A tyrosine in a loop of the target, a bacterial toxin, lay where the two chains of an antibody Fv met, touched by residues from both. The rest of the site combined further loops with helices rich in lysine and arginine.

Target sequence: MKTYSWDTKKNETLKKLRGISFEEIVYYLSAGHLMDVIDNNKYPDQSIFVIEMNKYIYLVPFKETENQITLITIFKSRKATKKYLKSRK

Starting Fv: VH: EVQLVESGGGLVQPGGSLRLSCAASGFTISSYKMSWVRQAPGKGLEWVASIFPSAGRTDYADSVKGRFTISADTSKNTAYLQMNSLRAEDTAVYYCARIDSGVPAMDLWGQGTLVTVSS VL: DIQMTQSPSSLSASVGDRVTITCRASQDIDEYLAWYQQKPGKAPKLLIYSAFFLQSGVPSRFSGSGSGTDFTLTISSLQPEDFATYYCQQDYSSLLTFGQGTKVEIK

Every structure here was predicted, and every binding outcome was inferred from those models rather than measured. Numbering runs sequentially along each chain. Binder residues are marked VH or VL, and the others belong to the toxin.

That tyrosine, Tyr43, was surrounded by VH Lys33, VH Ile99, VH Ser101 and VH Pro104, and hydrogen-bonded to VL Asp91. Elsewhere, CDR-L2 covered the helical stretch from Lys10 to Arg18, CDR-L1 lay over Phe75 and Ser77, and CDR-L3 reached Lys79. Each variant was built on and compared with the best design so far, called the working design.

## Variant 1: VL Y32H

VL Y32H, in CDR-L1, decreased predicted affinity and was dropped. The tyrosine had rested against Lys42 and Phe75. Histidine still touched Phe75 and hydrogen-bonded to Lys42, but hydrogen bonds from the VH Ser101 backbone to Gln46 and from VL Asp91 to Tyr43 disappeared. Those losses may have outweighed the local gain.

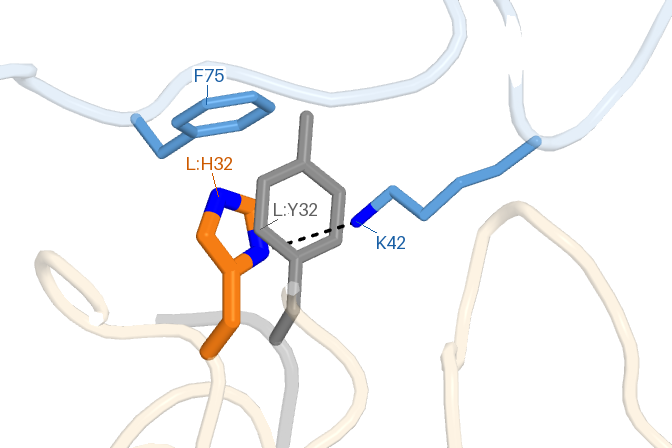
VL Y32H beside Lys42 and Phe75, with the old side chain in gray, the new one in orange and target residues in blue. Dashes in these pictures mark polar contacts in a single prediction; the text follows the consensus of the predictions, so the two can differ.

## Variant 2: VL Y92E

Predicted affinity increased with VL Y92E in CDR-L3, and the mutation entered the working design. The tyrosine's hydrogen bond to Lys79 became a salt bridge. A carboxylate offers lysine an opposite charge as well as a hydrogen-bond acceptor, which probably explains the gain.

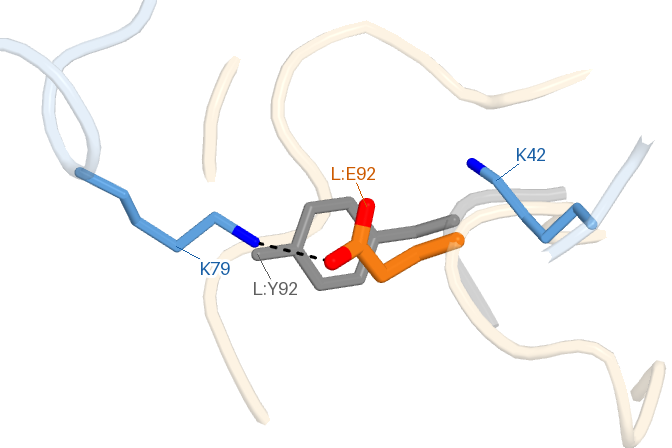
VL Y92E with the toxin's Lys42 and Lys79.

## Variant 3: VL Y32G

VL Y32G left predicted affinity about the same and was not adopted. Glycine has no side chain to replace the ring against Lys42 and Phe75, and it made no lasting target contact. The tyrosine therefore seemed to contribute little on balance, despite its place in the interface.

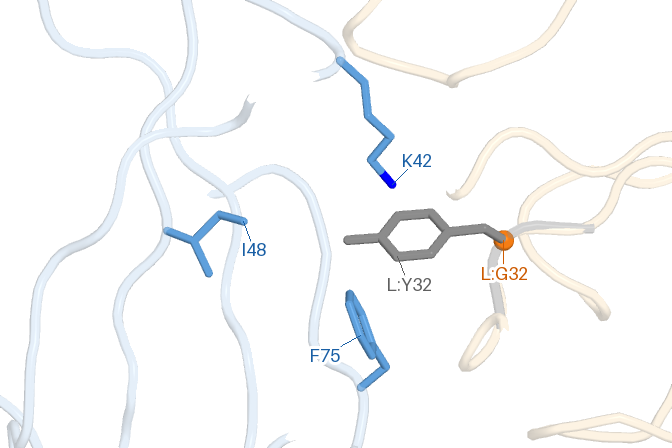
VL Y32G near the toxin's Lys42, Ile48 and Phe75.

## Variant 4: VL S94K

With VL S94K in CDR-L3, predicted affinity was essentially unchanged, so serine stayed. Serine had only grazed Lys42, whereas the longer lysine lay against both Asn41 and Lys42. Any benefit from the added contact may have been offset by bringing like charges together.

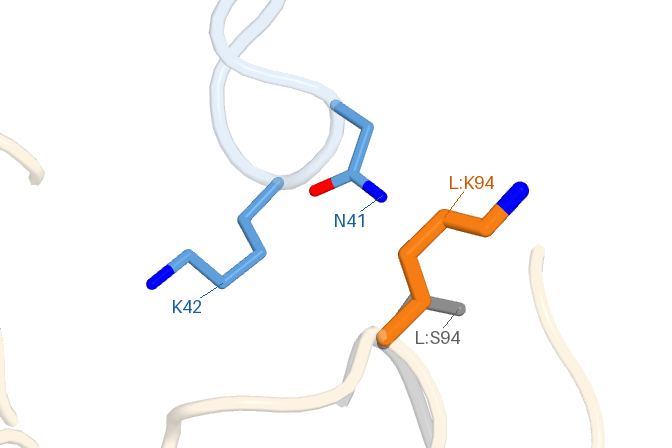
VL S94K alongside target residues Asn41 and Lys42.

## Variant 5: VH R57T

The CDR-H2 mutation VH R57T made no appreciable difference to predicted affinity and was set aside. Arginine had hydrogen-bonded to the backbone of Asn41, while the shorter threonine merely brushed Pro44. That bond appeared dispensable, perhaps because holding a flexible arginine in place costs about as much as the bond returns.

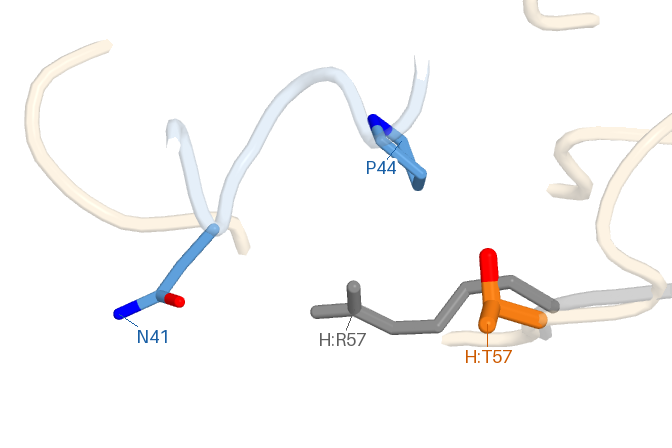
VH R57T with Asn41 and Pro44 of the toxin.

## Variant 6: VH V103I

Predicted affinity held steady after VH V103I in CDR-H3, and valine was retained. Both residues hydrogen-bonded to Lys10 through their own backbone. An extra side-chain carbon would be expected to matter little to a contact made by the main chain.

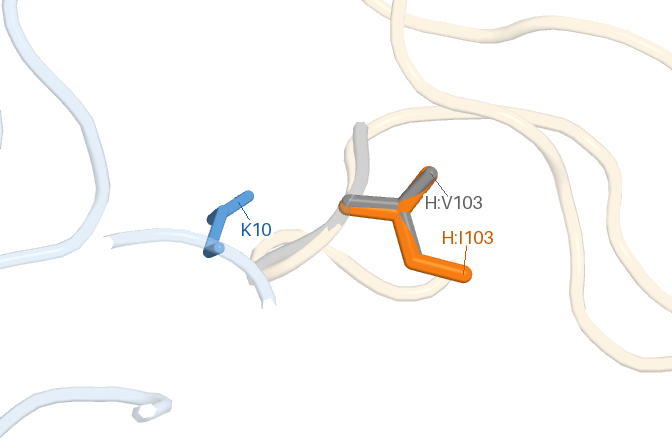
VH V103I next to the toxin's Lys10.

## Variant 7: VL F53E

VL F53E, in CDR-L2, caused a large decrease in predicted affinity and was rejected. Phenylalanine had covered Lys10, Thr13 and Leu14 on the helix, and glutamate exchanged that coverage for salt bridges with Lys10 and Arg18. VL Asp30 gained a hydrogen bond to the Arg78 backbone but left Phe75, VL Tyr49 left Lys10, and the VH Ser101 backbone lost its bond to Gln46. Charge pairing apparently could not replace a ring on this partly nonpolar surface.

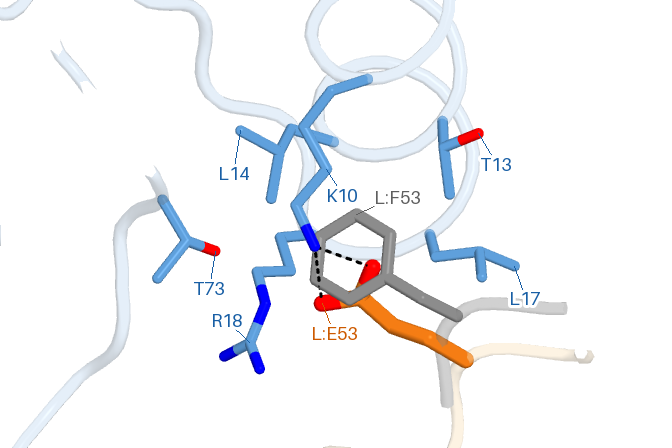
VL F53E facing the toxin's Lys10, Thr13, Leu14, Leu17 and Arg18.

## Variant 8: VH R57Y

Predicted affinity decreased with VH R57Y, so arginine remained. Tyrosine preserved the hydrogen bond to the Asn41 backbone and added contact with Pro44. Farther away, VL Asp28 gained a salt bridge with Arg78, while VL Tyr49 lost touch with Lys10. These mixed changes do not clearly explain the decrease.

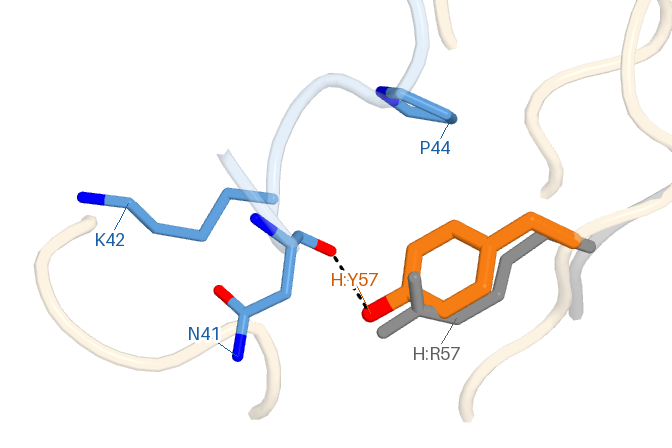
VH R57Y by the target loop residues Asn41, Lys42 and Pro44.

## Variant 9: VL D91R

VL D91R, in CDR-L3, sharply decreased predicted affinity and was discarded. Aspartate had sat against Tyr43 and hydrogen-bonded to it, while its backbone bonded to Lys42. With arginine, the complex could not be modelled reliably, so there were no new contacts to interpret. A long, positive side chain plausibly suited neither the space beside Tyr43 nor the charge of Lys42.

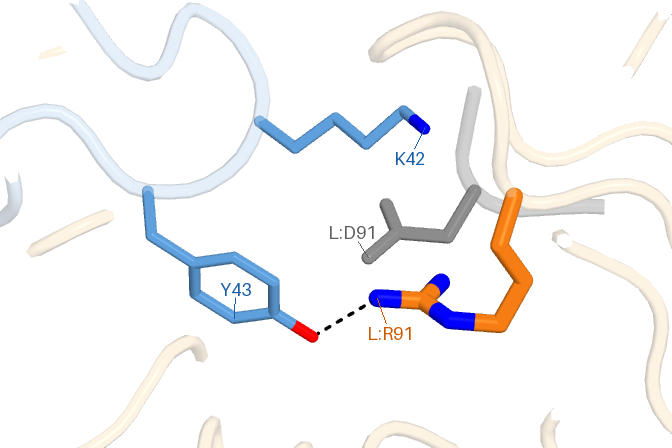
VL D91R with the toxin's Lys42 and Tyr43.

## Variant 10: VH S101I

A large decrease in predicted affinity followed VH S101I in CDR-H3, and serine was kept. It had nestled against Tyr43, with its backbone hydrogen-bonded to Gln46. The isoleucine variant yielded no trustworthy binding arrangement. One possible reason is that a branched, nonpolar side chain crowded a small polar space.

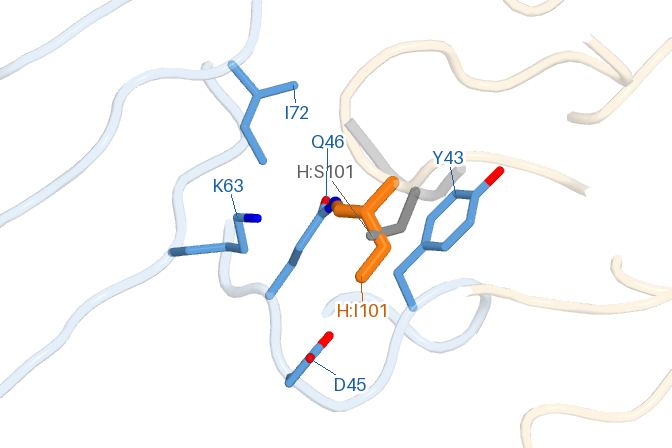
VH S101I among target residues Tyr43, Asp45, Gln46, Lys63 and Ile72.

## Variant 11: VH P104A

VH P104A, also in CDR-H3, left predicted affinity roughly level and was not carried forward. Alanine touched Tyr43 as proline had. A small nonpolar side chain seemed sufficient here, with no evident need for the backbone constraint that proline imposes.

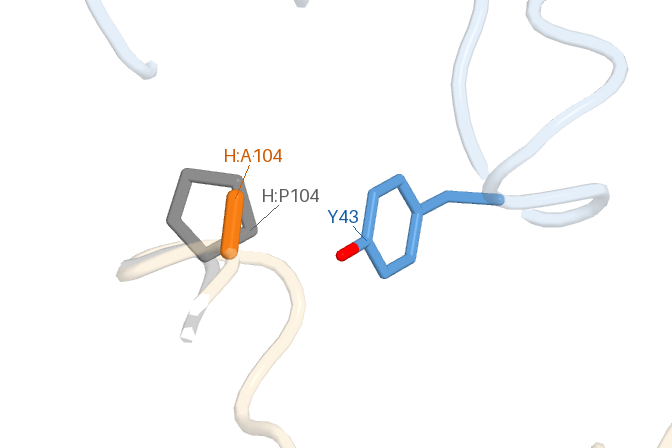
VH P104A beside the toxin's Tyr43.

## Variant 12: VL Y32E

With VL Y32E, predicted affinity decreased, and the working design kept its tyrosine. Glutamate maintained contact with Phe75 and replaced the ring's contact with Lys42 by a salt bridge. VL Asp30 gained a hydrogen bond to the Arg78 backbone, but VL Tyr49 no longer leaned on Lys10, nor VL Asp91 on Tyr43. As with histidine, a polar link to Lys42 brought no net benefit, possibly because a polar group is costly to shield from water beside Phe75.

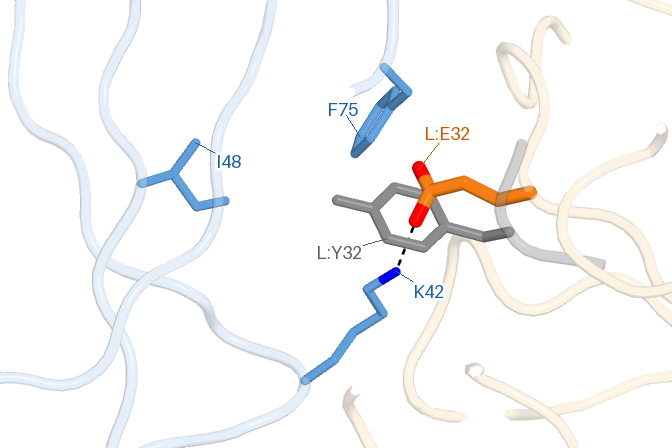
VL Y32E with Lys42, Ile48 and Phe75 of the toxin.

## Variant 13: VH G102S

VH G102S, in CDR-H3, increased predicted affinity and joined VL Y92E in the working design. Serine kept the hydrogen bond that glycine's backbone had made to Lys10 and added one from its hydroxyl to Lys63. The new bond may have helped, as may the reduced flexibility of a loop that has lost a glycine.

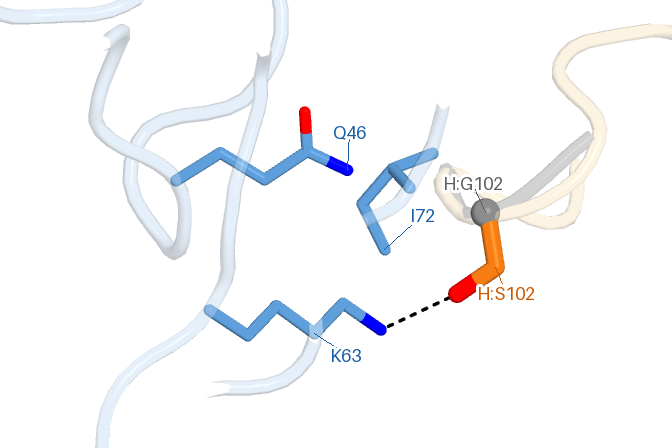
VH G102S near target residues Gln46, Lys63 and Ile72.

## Variant 14: VL F52V

The CDR-L2 mutation VL F52V decreased predicted affinity and was not kept. Phenylalanine had spanned Thr13, Leu17 and Arg18, whereas valine reached only Leu17. Both side chains are hydrophobic, so the difference probably lay in how much of the helix each could cover.

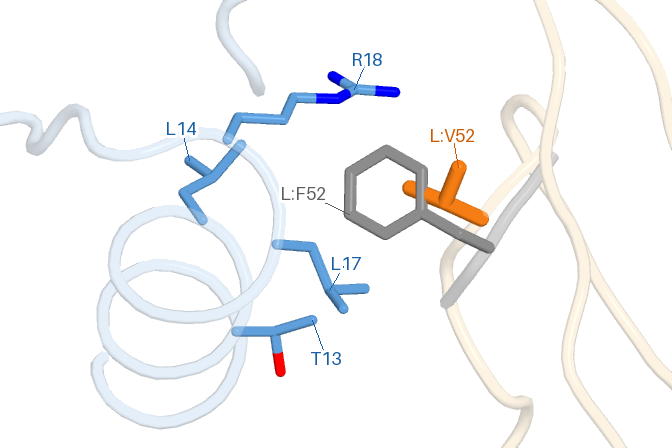
VL F52V against the toxin's Thr13, Leu14, Leu17 and Arg18.

## Variant 15: VL D30Q

Predicted affinity decreased after VL D30Q in CDR-L1, so aspartate stayed. It had lain against Phe75 and Ser77, hydrogen-bonded to Ser77 and formed a salt bridge with Lys79. The longer, neutral glutamine only skimmed Leu59 and Ser77, and VL Asp28 also lost its hold on Lys79. The short acidic side chain seemed to secure this part of the loop.

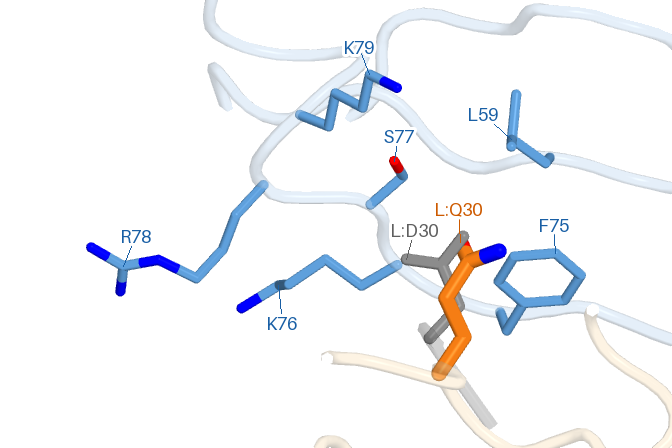
VL D30Q with target residues including Leu59, Phe75, Ser77 and Lys79.

## Variant 16: VL Y49W

VL Y49W, in the framework next to CDR-L2, greatly decreased predicted affinity and was dropped. Tryptophan met Lys10 as tyrosine had, but the VH Val103 backbone lost its hydrogen bond to that lysine. The larger ring may have disturbed how Lys10 sat between the chains, although the contacts hardly account for so large an effect.

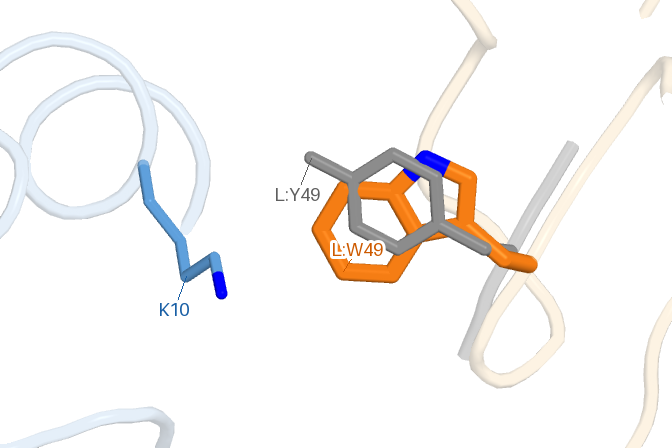
VL Y49W beside Lys10 of the toxin.

## Variant 17: VL Y32M

With VL Y32M, predicted affinity increased, and the mutation was carried forward. In the working design, tyrosine had touched Lys42 and Phe75 and hydrogen-bonded to Lys42. Methionine kept only the Phe75 contact, while VL Phe52 gained contact with Leu14. Since glycine had been neutral and histidine and glutamate unfavorable, a flexible nonpolar side chain beside Phe75 seemed more useful than a bond to Lys42.

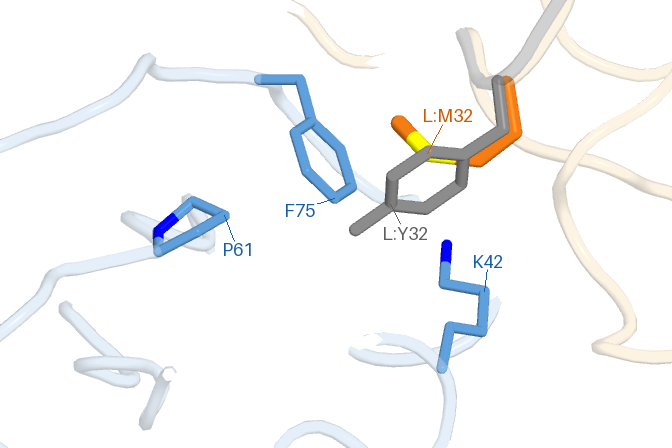
VL Y32M near the toxin's Lys42, Pro61 and Phe75.

## The resulting design

The best design overall combined VH G102S with VL Y32M/Y92E. Its predicted affinity showed a large increase over the start, and its interface was modelled with confidence. In this model VH Ser102 rested against Ile72 and the hydrogen bond to Lys63 came from VH Ser101, so the bond first seen with VH G102S may not be the whole reason for its benefit.

Final Fv: VH: EVQLVESGGGLVQPGGSLRLSCAASGFTISSYKMSWVRQAPGKGLEWVASIFPSAGRTDYADSVKGRFTISADTSKNTAYLQMNSLRAEDTAVYYCARIDSSVPAMDLWGQGTLVTVSS VL: DIQMTQSPSSLSASVGDRVTITCRASQDIDEMLAWYQQKPGKAPKLLIYSAFFLQSGVPSRFSGSGSGTDFTLTISSLQPEDFATYYCQQDESSLLTFGQGTKVEIK

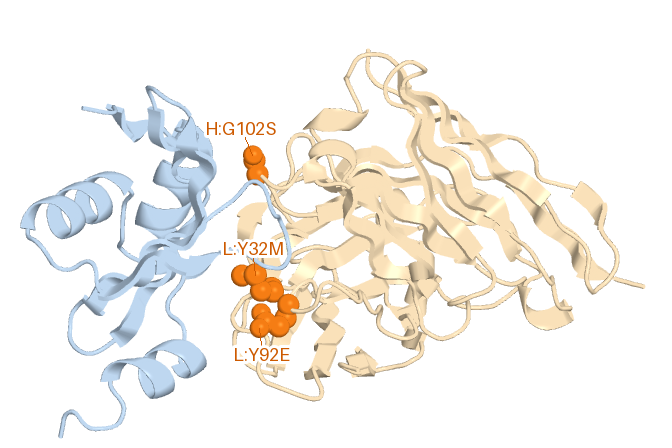
The whole final complex, with the toxin in pale blue, the Fv in pale orange and the side chains of VH G102S and VL Y32M/Y92E as orange spheres.

## What this toxin wanted from a binder

Around Tyr43, the predictions favored compact polar residues, namely aspartate at VL 91 and serine at VH 101, with another serine at nearby VH 102. Along the helix from Lys10 to Arg18, they favored broad aromatic coverage from phenylalanines at VL 52 and VL 53, and tyrosine at VL 49. Near Lys79 they favored acidic side chains, aspartate at VL 30 and glutamate at VL 92, while Phe75 was best matched by methionine at VL 32. VL 94, VH 103 and VH 104 tolerated the substitutions tried, and VH 57 accepted threonine but not tyrosine.

The predictions argued against arginine at VL 91, isoleucine at VH 101, tryptophan at VL 49, and the removal of either CDR-L2 phenylalanine or the charge at VL 30. They also argued against offering an acid to every basic residue of the toxin, since glutamate at VL 32 or VL 53 formed salt bridges yet decreased predicted affinity. The favored binder paired charges at Lys79 and presented nonpolar side chains to Phe75 and the face of the helix.